# Antibody mutations against an archaeal GIY-YIG nuclease

A valine stands out among the polar residues of one helix in the target, an archaeal GIY-YIG nuclease family protein. The binder is an antibody Fv whose loops gather around it. All structures, and all judgments of whether a mutation strengthens, weakens or maintains binding, come from computation rather than experiment.

Target: MSEKKQKVERNYFRYTLKRGNKIVYFGITNNLKRRVSEHKQVGLKFTSMSKIGPAVSRQSALNWERSSKKKYKKSHKGELPEYSNR

Starting design: VH: QVQLQESGPGLVKPSETLSLTCTVSGGSISTPRSPWGWIRQPPGKGLEWIGSIFPTELTYYNPSLKSRVTISVDTSKNQFSLKMNSMTAADTAVYYCARIIYEFGEGPYSGLSLYLDYWGQGTLVTVSS VL: QSALTQPPSVSGAPGQRVAISCTGSSADTRARKDIHWYQQLPRTAPKLLIYGNSKRPSGVPDRFSGSQSGTSASLVITGLQPEDEADYFCQSYDSSTIRLVFGTGTKVTVL

In silico complex, binder last:
């Protein structure tokens, strides 16, 4: 009965990087501040990072990332955002 | 598949400038997430990272070499280059170019991870004294 | 001032197991970072052997394995073969100095 009480850690954020109003990256992280720094360290050019909703489980964040890339490709001639990789 | 090939002189006189070029084939050097690097290896010794250039032309250099190294990209020729000033006998080495892959990890420290998945065959540069 | 220390050499007979350690010597290299491994056959360029501590690129036999614990990493070769005689280098990224750091290198000799 109580076997469904086990906790899935919800410490992952879903986010986008944008340049102006153009999405250039879909990502997930357990630390938004560190990840912004890492994106800048590798030279990505963006004007904002937008958090998508509250923190979720790692698996939920991964599912969202995959789904977001798939949806983006449908509306952009099969292309991923400029900085995203498969 | 991506291939890299170094080109440049095999012999450089002391105090002169080394110029090497890496030609990339089987892929585009303009890939936004793929940095490119230069590494050297003195004969019989270990590997030393010289520097890296990222897709936006952001560069990082080994602090011990930074004052005399420049790395640049020519996207129209699908090439990137190394210039190293003031060469000495200690700079005699095999010089390699390589593709760098970066990934984000999930550890409690920096999650950034960089490694070299394709290497050129290397070119020996001898600095004659 | 980052350094990754490896034993200068290890040896084993064909079929045996050898292990190569890779240990950080400064506070910056003691941080928990991914360790990558390269094999350099005689007179050839290095080749990526293990990345992300334990992942094998396509074409690398499963007798090569990697692991990391704390500030130390290990490359293990089981079923040692004559073609494994090579130099092996570990490598990490040091975010505090924004640099790639290679280990000192290990020569594997097959007896």
């Amino acid at each position: 009965m109580s076997e469904k009480k086990q906790k899935v850690e919800r410490n992952y954020f879903r986010y986008t990087l944008k340049r102006g109003n153009k999405i250039v990256y879909f990502g997930i992280t357990n630390n938004l501040k560190r990840r912004v720094s890492e994106h800048k360290q590798v030279g990505l050019k963006f004007t904002s990072m937008s958090k998508i909703g509250p923190a979720v489980s790692r698996q939920s964040a991964l599912n969202w990332e995959r789904s977001s890339k798939k949806k983006y490709k449908k509306s952009h001639k099969g292309e991923l955002p400029e900085y995203s990789n498969r | 598949q991506v291939q890299l090939q170094e080109s440049g002189p095999g012999l450089v006189k002391p105090s002169e400038t080394l110029s090497l070029t890496c030609t990339v084939s089987g892929g585009s050097i303009s890939t936004p997430r793929s940095p490119w690097g230069w590494i050297r290896q003195p004969p019989g010794k270990g590997l030393e990272w010289i520097g890296s250039i990222f897709p936006t032309e952001l560069t990082y250099y080994n602090p011990s070499l930074k004052s005399r190294v420049t790395i640049s990209v020519d996207t129209s020729k699908n090439q990137f280059s190394l210039k190293m000033n003031s060469m000495t006998a200690a700079d005699t080495a095999v010089y390699y170019c390589a593709r760098i892959i970066y990934e984000f990890g999930e550890g409690p420290y920096s999650g950034l991870s960089l490694y070299l998945d394709y290497w050129g065959q290397g070119t020996l540069v001898t600095v004659s004294s | 001032q980052s350094a990754l220390t490896q034993p200068p050499s290890v040896s084993g007979a064909p079929g045996q197991r050898v292990a190569i350690s890779c240990t950080g010597s400064s506070a910056d290299t003691r941080a928990r970072k991914d360790i990558h491994w390269y094999q350099q056959l005689p007179r050839t360029a290095p080749k990526l052997l293990i990345y992300g501590n334990s992942k094998r690129p396509s074409g690398v036999p499963d007798r090569f394995s990697g692991s990391q614990s704390g500030t130390s990493a290990s490359l293990v070769i089981t079923g040692l073969q004559p073609e494994d005689e090579a130099d092996y280098f570990c490598q990490s990224y040091d975010s505090s100095t924004i640099r790639l750091v290679f280990g000192t290198g290990t020569k594997v000799t097959v007896l």

Numbering is sequential along each chain. Binder residues are marked VH or VL, and unmarked residues are the target's. Initially, CDR-H3 lies along the helix bearing R34, E38, Q41 and that valine, V42, and reaches R58. CDR-H2 and CDR-L3 meet the helix's end, while CDR-H1 touches Y83. Each trial modifies the running best.

## Trial 1: VH L58Q

What does a polar amide do at this CDR-H2 position?

Result: The mutation is computed to be neutral. Leucine only grazes K40, Q41 and G43, and glutamine grazes K40 and G43, so little seems at stake. Leucine stays.

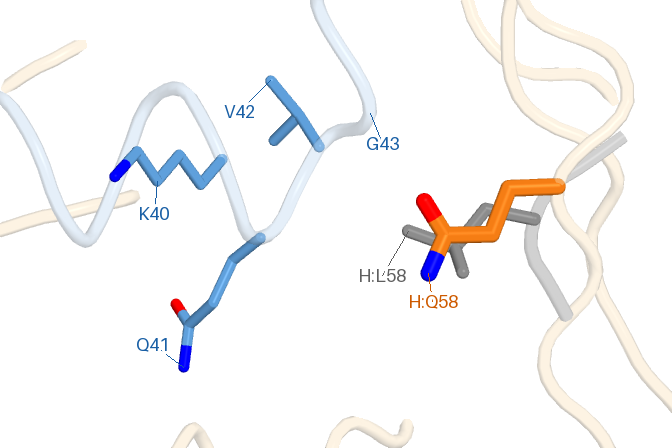
VH L58Q near K40, Q41, V42 and G43, with the old side chain gray, the new orange and target residues blue. Each close-up shows one of several predicted models, with close polar atoms joined by dashes; some don't hold up in repeat predictions, and the text doesn't count them.

## Trial 2: VH T56N and E106D

How do an amide in CDR-H2 and a shorter acid in CDR-H3 fare?

Result: The pair is computed to be favorable and becomes the running best. VH D106 preserves the salt bridge to R58, rests against I28 and L62, and trades a backbone hydrogen bond with N30 for bonds with Y12 and R58. VH N56 loses threonine's G43 hydrogen bond and K45 contact. The shorter acid may fit more snugly, but neither mutation is tested alone.

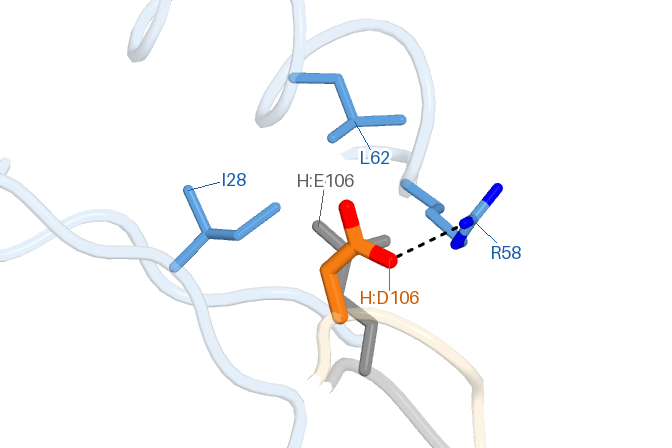
VH E106D with I28, R58 and L62, the old binder overlaid on the new pose.

## Trial 3: VH Y102V

What follows when a CDR-H3 tyrosine shrinks to valine?

Result: This design is more likely to bind, by the model, and becomes the running best. Both side chains touch V42, but the pose shifts, and the VH G105 backbone gains a hydrogen bond to R34. A wholly nonpolar residue may suit V42 better, though the shift obscures the cause.

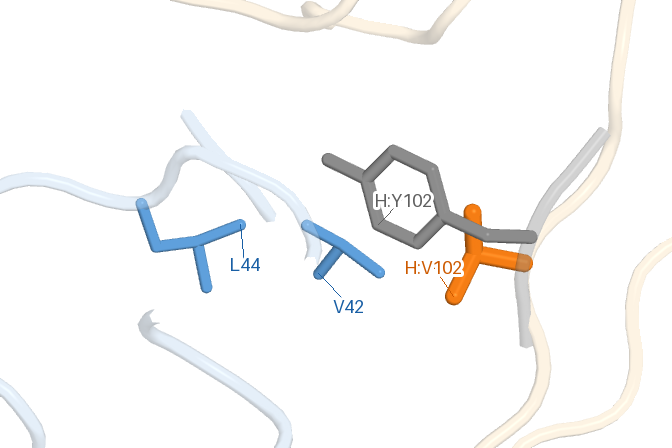
VH Y102V beside V42 and L44.

## Trial 4: VH L112F

How does an aromatic ring compare with this CDR-H3 leucine?

Result: The mutation is expected to hurt and is dropped. Phenylalanine lies against E38, Q41 and V42 as leucine does, but VH V102 loses V42 and VH G105 loses R34. The ring probably crowds the loop.

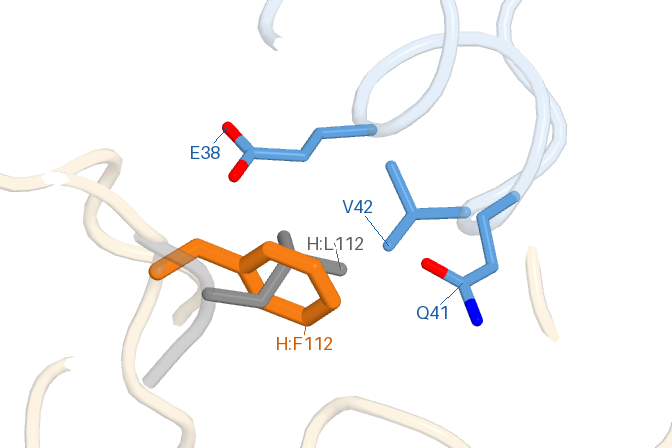
VH L112F against E38, Q41 and V42.

## Trial 5: VH P32R and VL I98L

What do a CDR-H1 arginine and a CDR-L3 leucine bring?

Result: Predicted binding is about the same, and neither is kept. Where proline only brushes the target, VH R32 settles against E82 and Y83, but nearby R19 may repel it. VL L98 preserves isoleucine's contact with Q41.

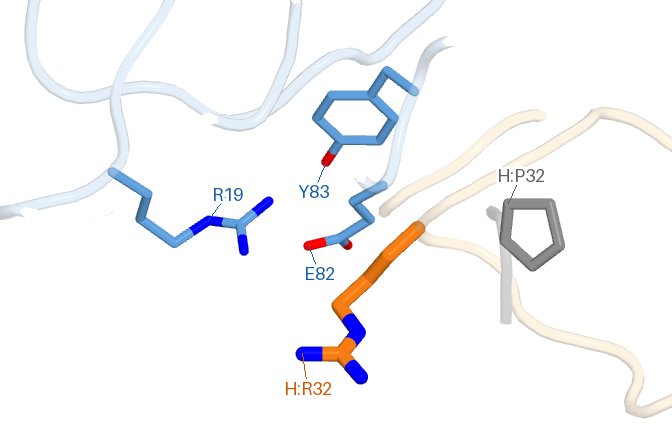
VH P32R near R19, E82 and Y83, the old binder overlaid on the new pose.

## Trial 6: VH Y60K

What happens when lysine replaces this CDR-H2 tyrosine?

Result: The model finds little difference, so tyrosine remains. Its hydrogen bond to the Q41 backbone gives way to a glancing contact, suggesting that the bond is dispensable.

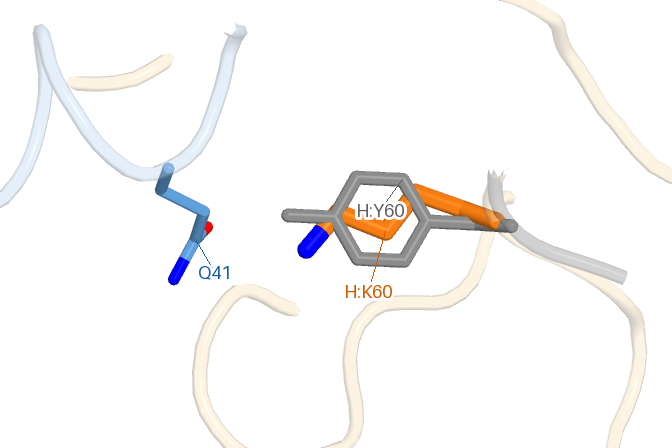
VH Y60K beside Q41.

## Trial 7: VH P55N and D106W

How does the target take an asparagine in CDR-H2 and a tryptophan in CDR-H3?

Result: The pair is computed to be unfavorable and is discarded. Aspartate hydrogen-bonds to Y12 and forms salt bridges with R35 and R58, whereas tryptophan merely skims Y12 and R58. VH N55 loses proline's faint contacts. The missing charge is the likelier cause, although the two mutations are not separated.

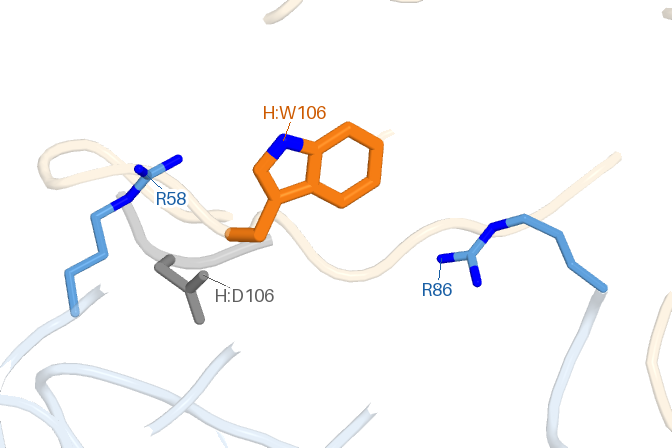
VH D106W with R58 and R86, the old binder overlaid on the new pose.

## Trial 8: VH S34Y

What does a larger side chain do here in CDR-H1?

Result: It is expected to neither help nor hurt, and serine stays. Tyrosine reaches N85, where serine has no stable partner, while VH D106 loses its R35 salt bridge. The added contact apparently offers no net gain.

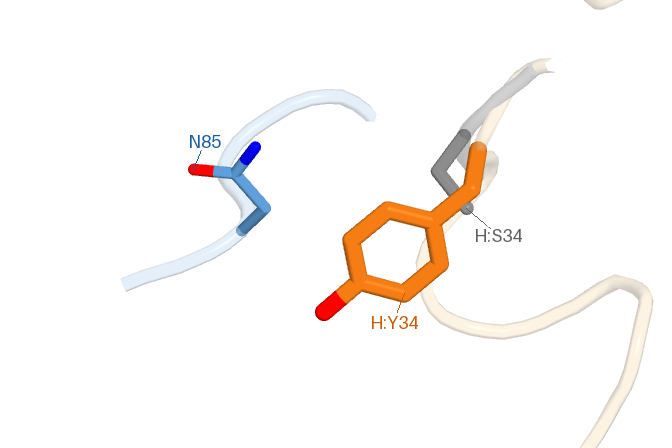
VH S34Y near N85.

## Trial 9: VH G111D and L112R

How do adjacent opposite charges in CDR-H3 fare?

Result: The design is far less likely to bind, by the model, and is rejected. Glycine's backbone hydrogen bond to E38 disappears, and VH D111 puts a negative charge beside that acid. VH R112 hydrogen-bonds to Q41 but gives up leucine's contact with V42. Repulsion and lost nonpolar contact could both contribute.

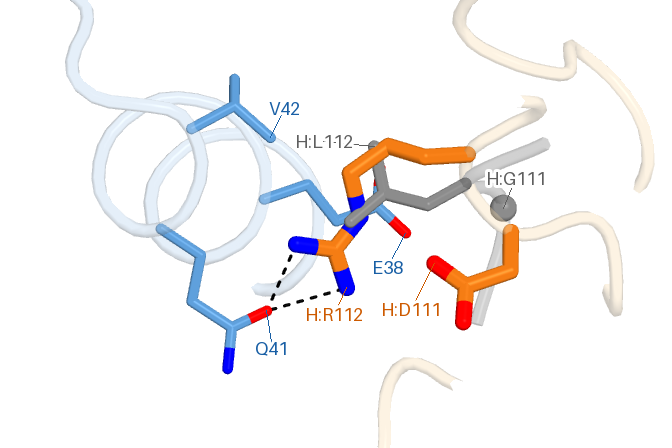
VH G111D and L112R with E38, Q41 and V42.

## Trial 10: VH G107S and VL Y93W

What comes of serine in CDR-H3 and tryptophan in CDR-L3?

Result: Together they are computed to be neutral, and neither is adopted. VH S107 loses glycine's backbone hydrogen bond to R34. VL W93 hydrogen-bonds to Q41 as tyrosine does, so either ring seems able to serve.

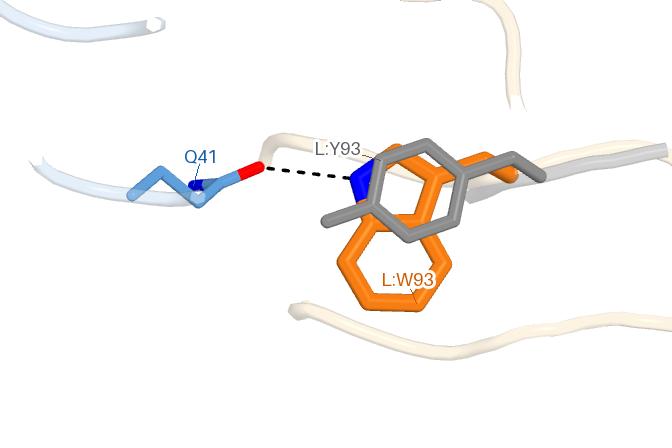
VL Y93W beside Q41.

## Trial 11: VL Y93I and S95K

How does CDR-L3 perform with isoleucine and lysine facing Q41?

Result: The design is about as likely to bind, by the model, and the running best stands. Both positions lose their hydrogen bonds to Q41 and make no lasting target contact. These bonds appear to contribute little.

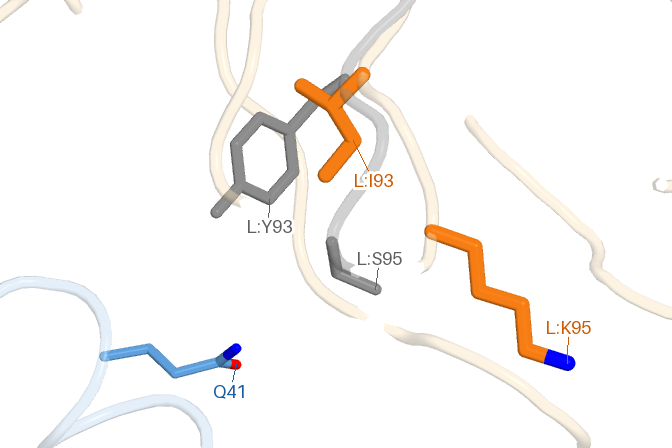
VL Y93I and S95K near Q41.

## Trial 12: VH G105V and G107S

What happens when two CDR-H3 glycines gain side chains?

Result: No real change in binding is predicted, and the glycines stay. VH V105 keeps the backbone hydrogen bond to R35 but loses that to R34, while VH S107 retains its R34 bond this time. Backbone bonding may explain why small side chains are tolerated.

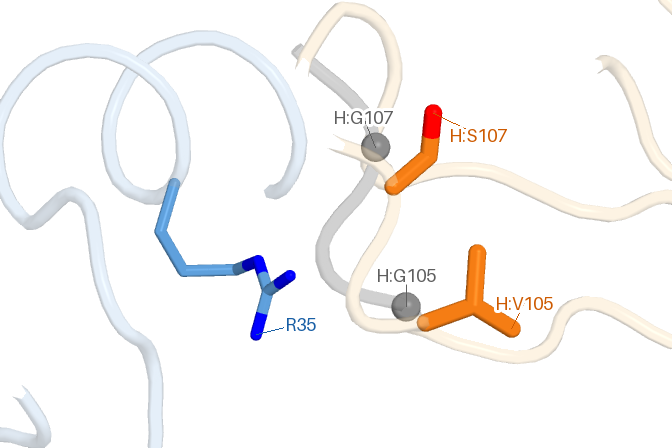
VH G105V and G107S near R35.

## Trial 13: VH P108Y

How does tyrosine compare with this CDR-H3 proline?

Result: The mutation is expected to hurt, so proline remains. Proline has no consistent target contact, and tyrosine only grazes Y12. Nearby, VH G105 and VH D106 lose hydrogen bonds to R34 and Y12, respectively. Proline's rigidity may help shape the loop.

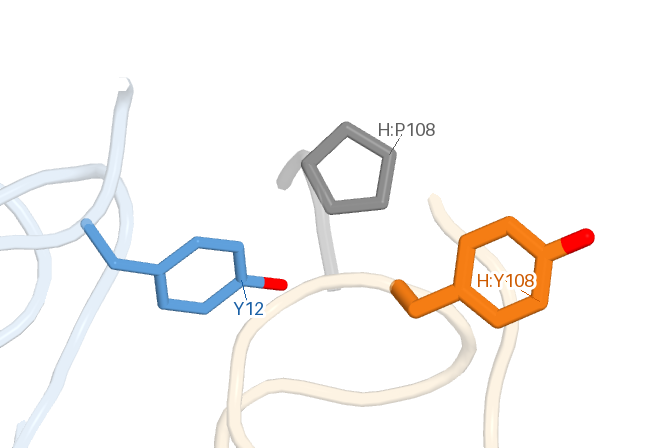
VH P108Y near Y12, the old binder overlaid on the new pose.

## Trial 14: VH R33K

Does the choice of basic residue in CDR-H1 matter?

Result: The swap is computed to be neutral, and arginine stays. Lysine still lies against E82 and Y83, with a backbone hydrogen bond to E82 replacing the salt bridge. That ion pair seems optional.

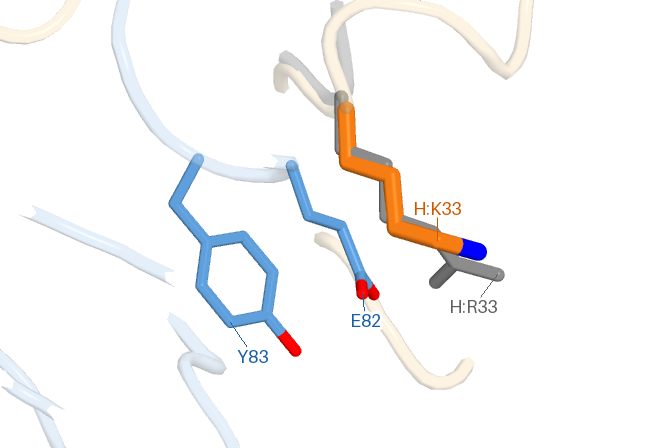
VH R33K with E82 and Y83.

## Trial 15: VL S95Y

What does a ring do at this CDR-L3 position?

Result: Expected binding hardly moves, and serine is retained. Tyrosine keeps the backbone hydrogen bond to Q41 and adds contact with E38 and Q41. VH L112 loses its Q41 contact, perhaps offsetting the gain.

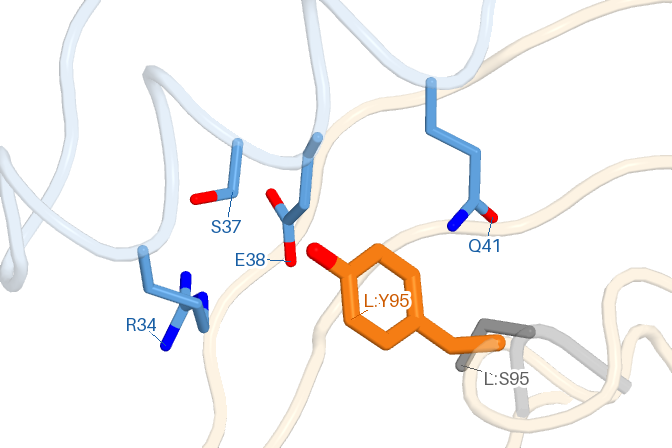
VL S95Y with R34, S37, E38 and Q41.

## Trial 16: VH P35G and V102F

How do a CDR-H1 glycine and a CDR-H3 phenylalanine fare?

Result: The pair is expected to help and becomes the running best. VH F102 extends valine's V42 contact to L44, and, like valine, lacks the original tyrosine's hydroxyl. Neither residue at VH 35 engages the target, but CDR-H1 contacts change: VH P32 gains E82 and Y83, while VH R33 trades its E82 salt bridge for a hydrogen bond to the S84 backbone. Better nonpolar coverage and a freer loop are both plausible causes.

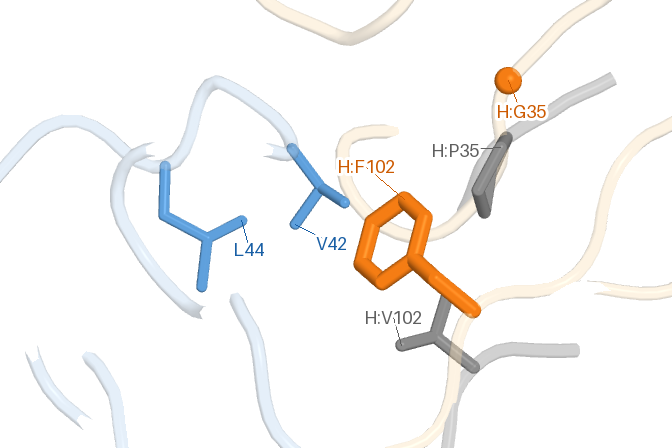
VH P35G and V102F with V42 and L44.

## What the predictions favor

The overall best carries VH P35G, T56N, Y102F and E106D. It is far more likely to bind than the starting design, by the model, and its interface is predicted with confidence.

Final design: VH: QVQLQESGPGLVKPSETLSLTCTVSGGSISTPRSGWGWIRQPPGKGLEWIGSIFPNELTYYNPSLKSRVTISVDTSKNQFSLKMNSMTAADTAVYYCARIIFEFGDGPYSGLSLYLDYWGQGTLVTVSS VL: QSALTQPPSVSGAPGQRVAISCTGSSADTRARKDIHWYQQLPRTAPKLLIYGNSKRPSGVPDRFSGSQSGTSASLVITGLQPEDEADYFCQSYDSSTIRLVFGTGTKVTVL

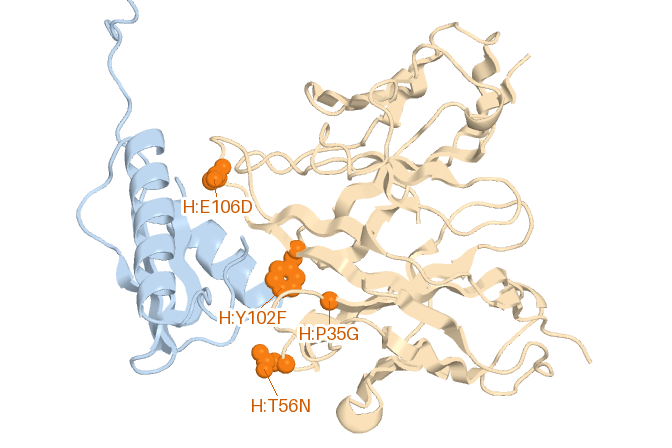
The final complex, target pale blue and binder pale orange, with side chains that differ from the start as orange spheres.

The predictions favor nonpolar cover for V42 and L44. VH F102 and VH F104 touch both, while VH F54, VH L58 and VH L112 also meet V42. At VH 102, valine or phenylalanine appears preferable to tyrosine. Near R58 they favor an acid, with aspartate at VH 106 in the best design.

CDR-H3 also hydrogen-bonds through its backbone to Y12, N30, R34, R35 and E38, and the favored loop retains VH P108, VH G111 and VH L112. The edges are more forgiving: several hydrogen bonds to Q41 and the E82 salt bridge can go at little predicted cost.

The changes to avoid, by the model, are phenylalanine at VH 112, tyrosine at VH 108, tryptophan at VH 106 (tested only alongside VH P55N) and, above all, aspartate and arginine together at VH 111 and 112, facing E38 and V42.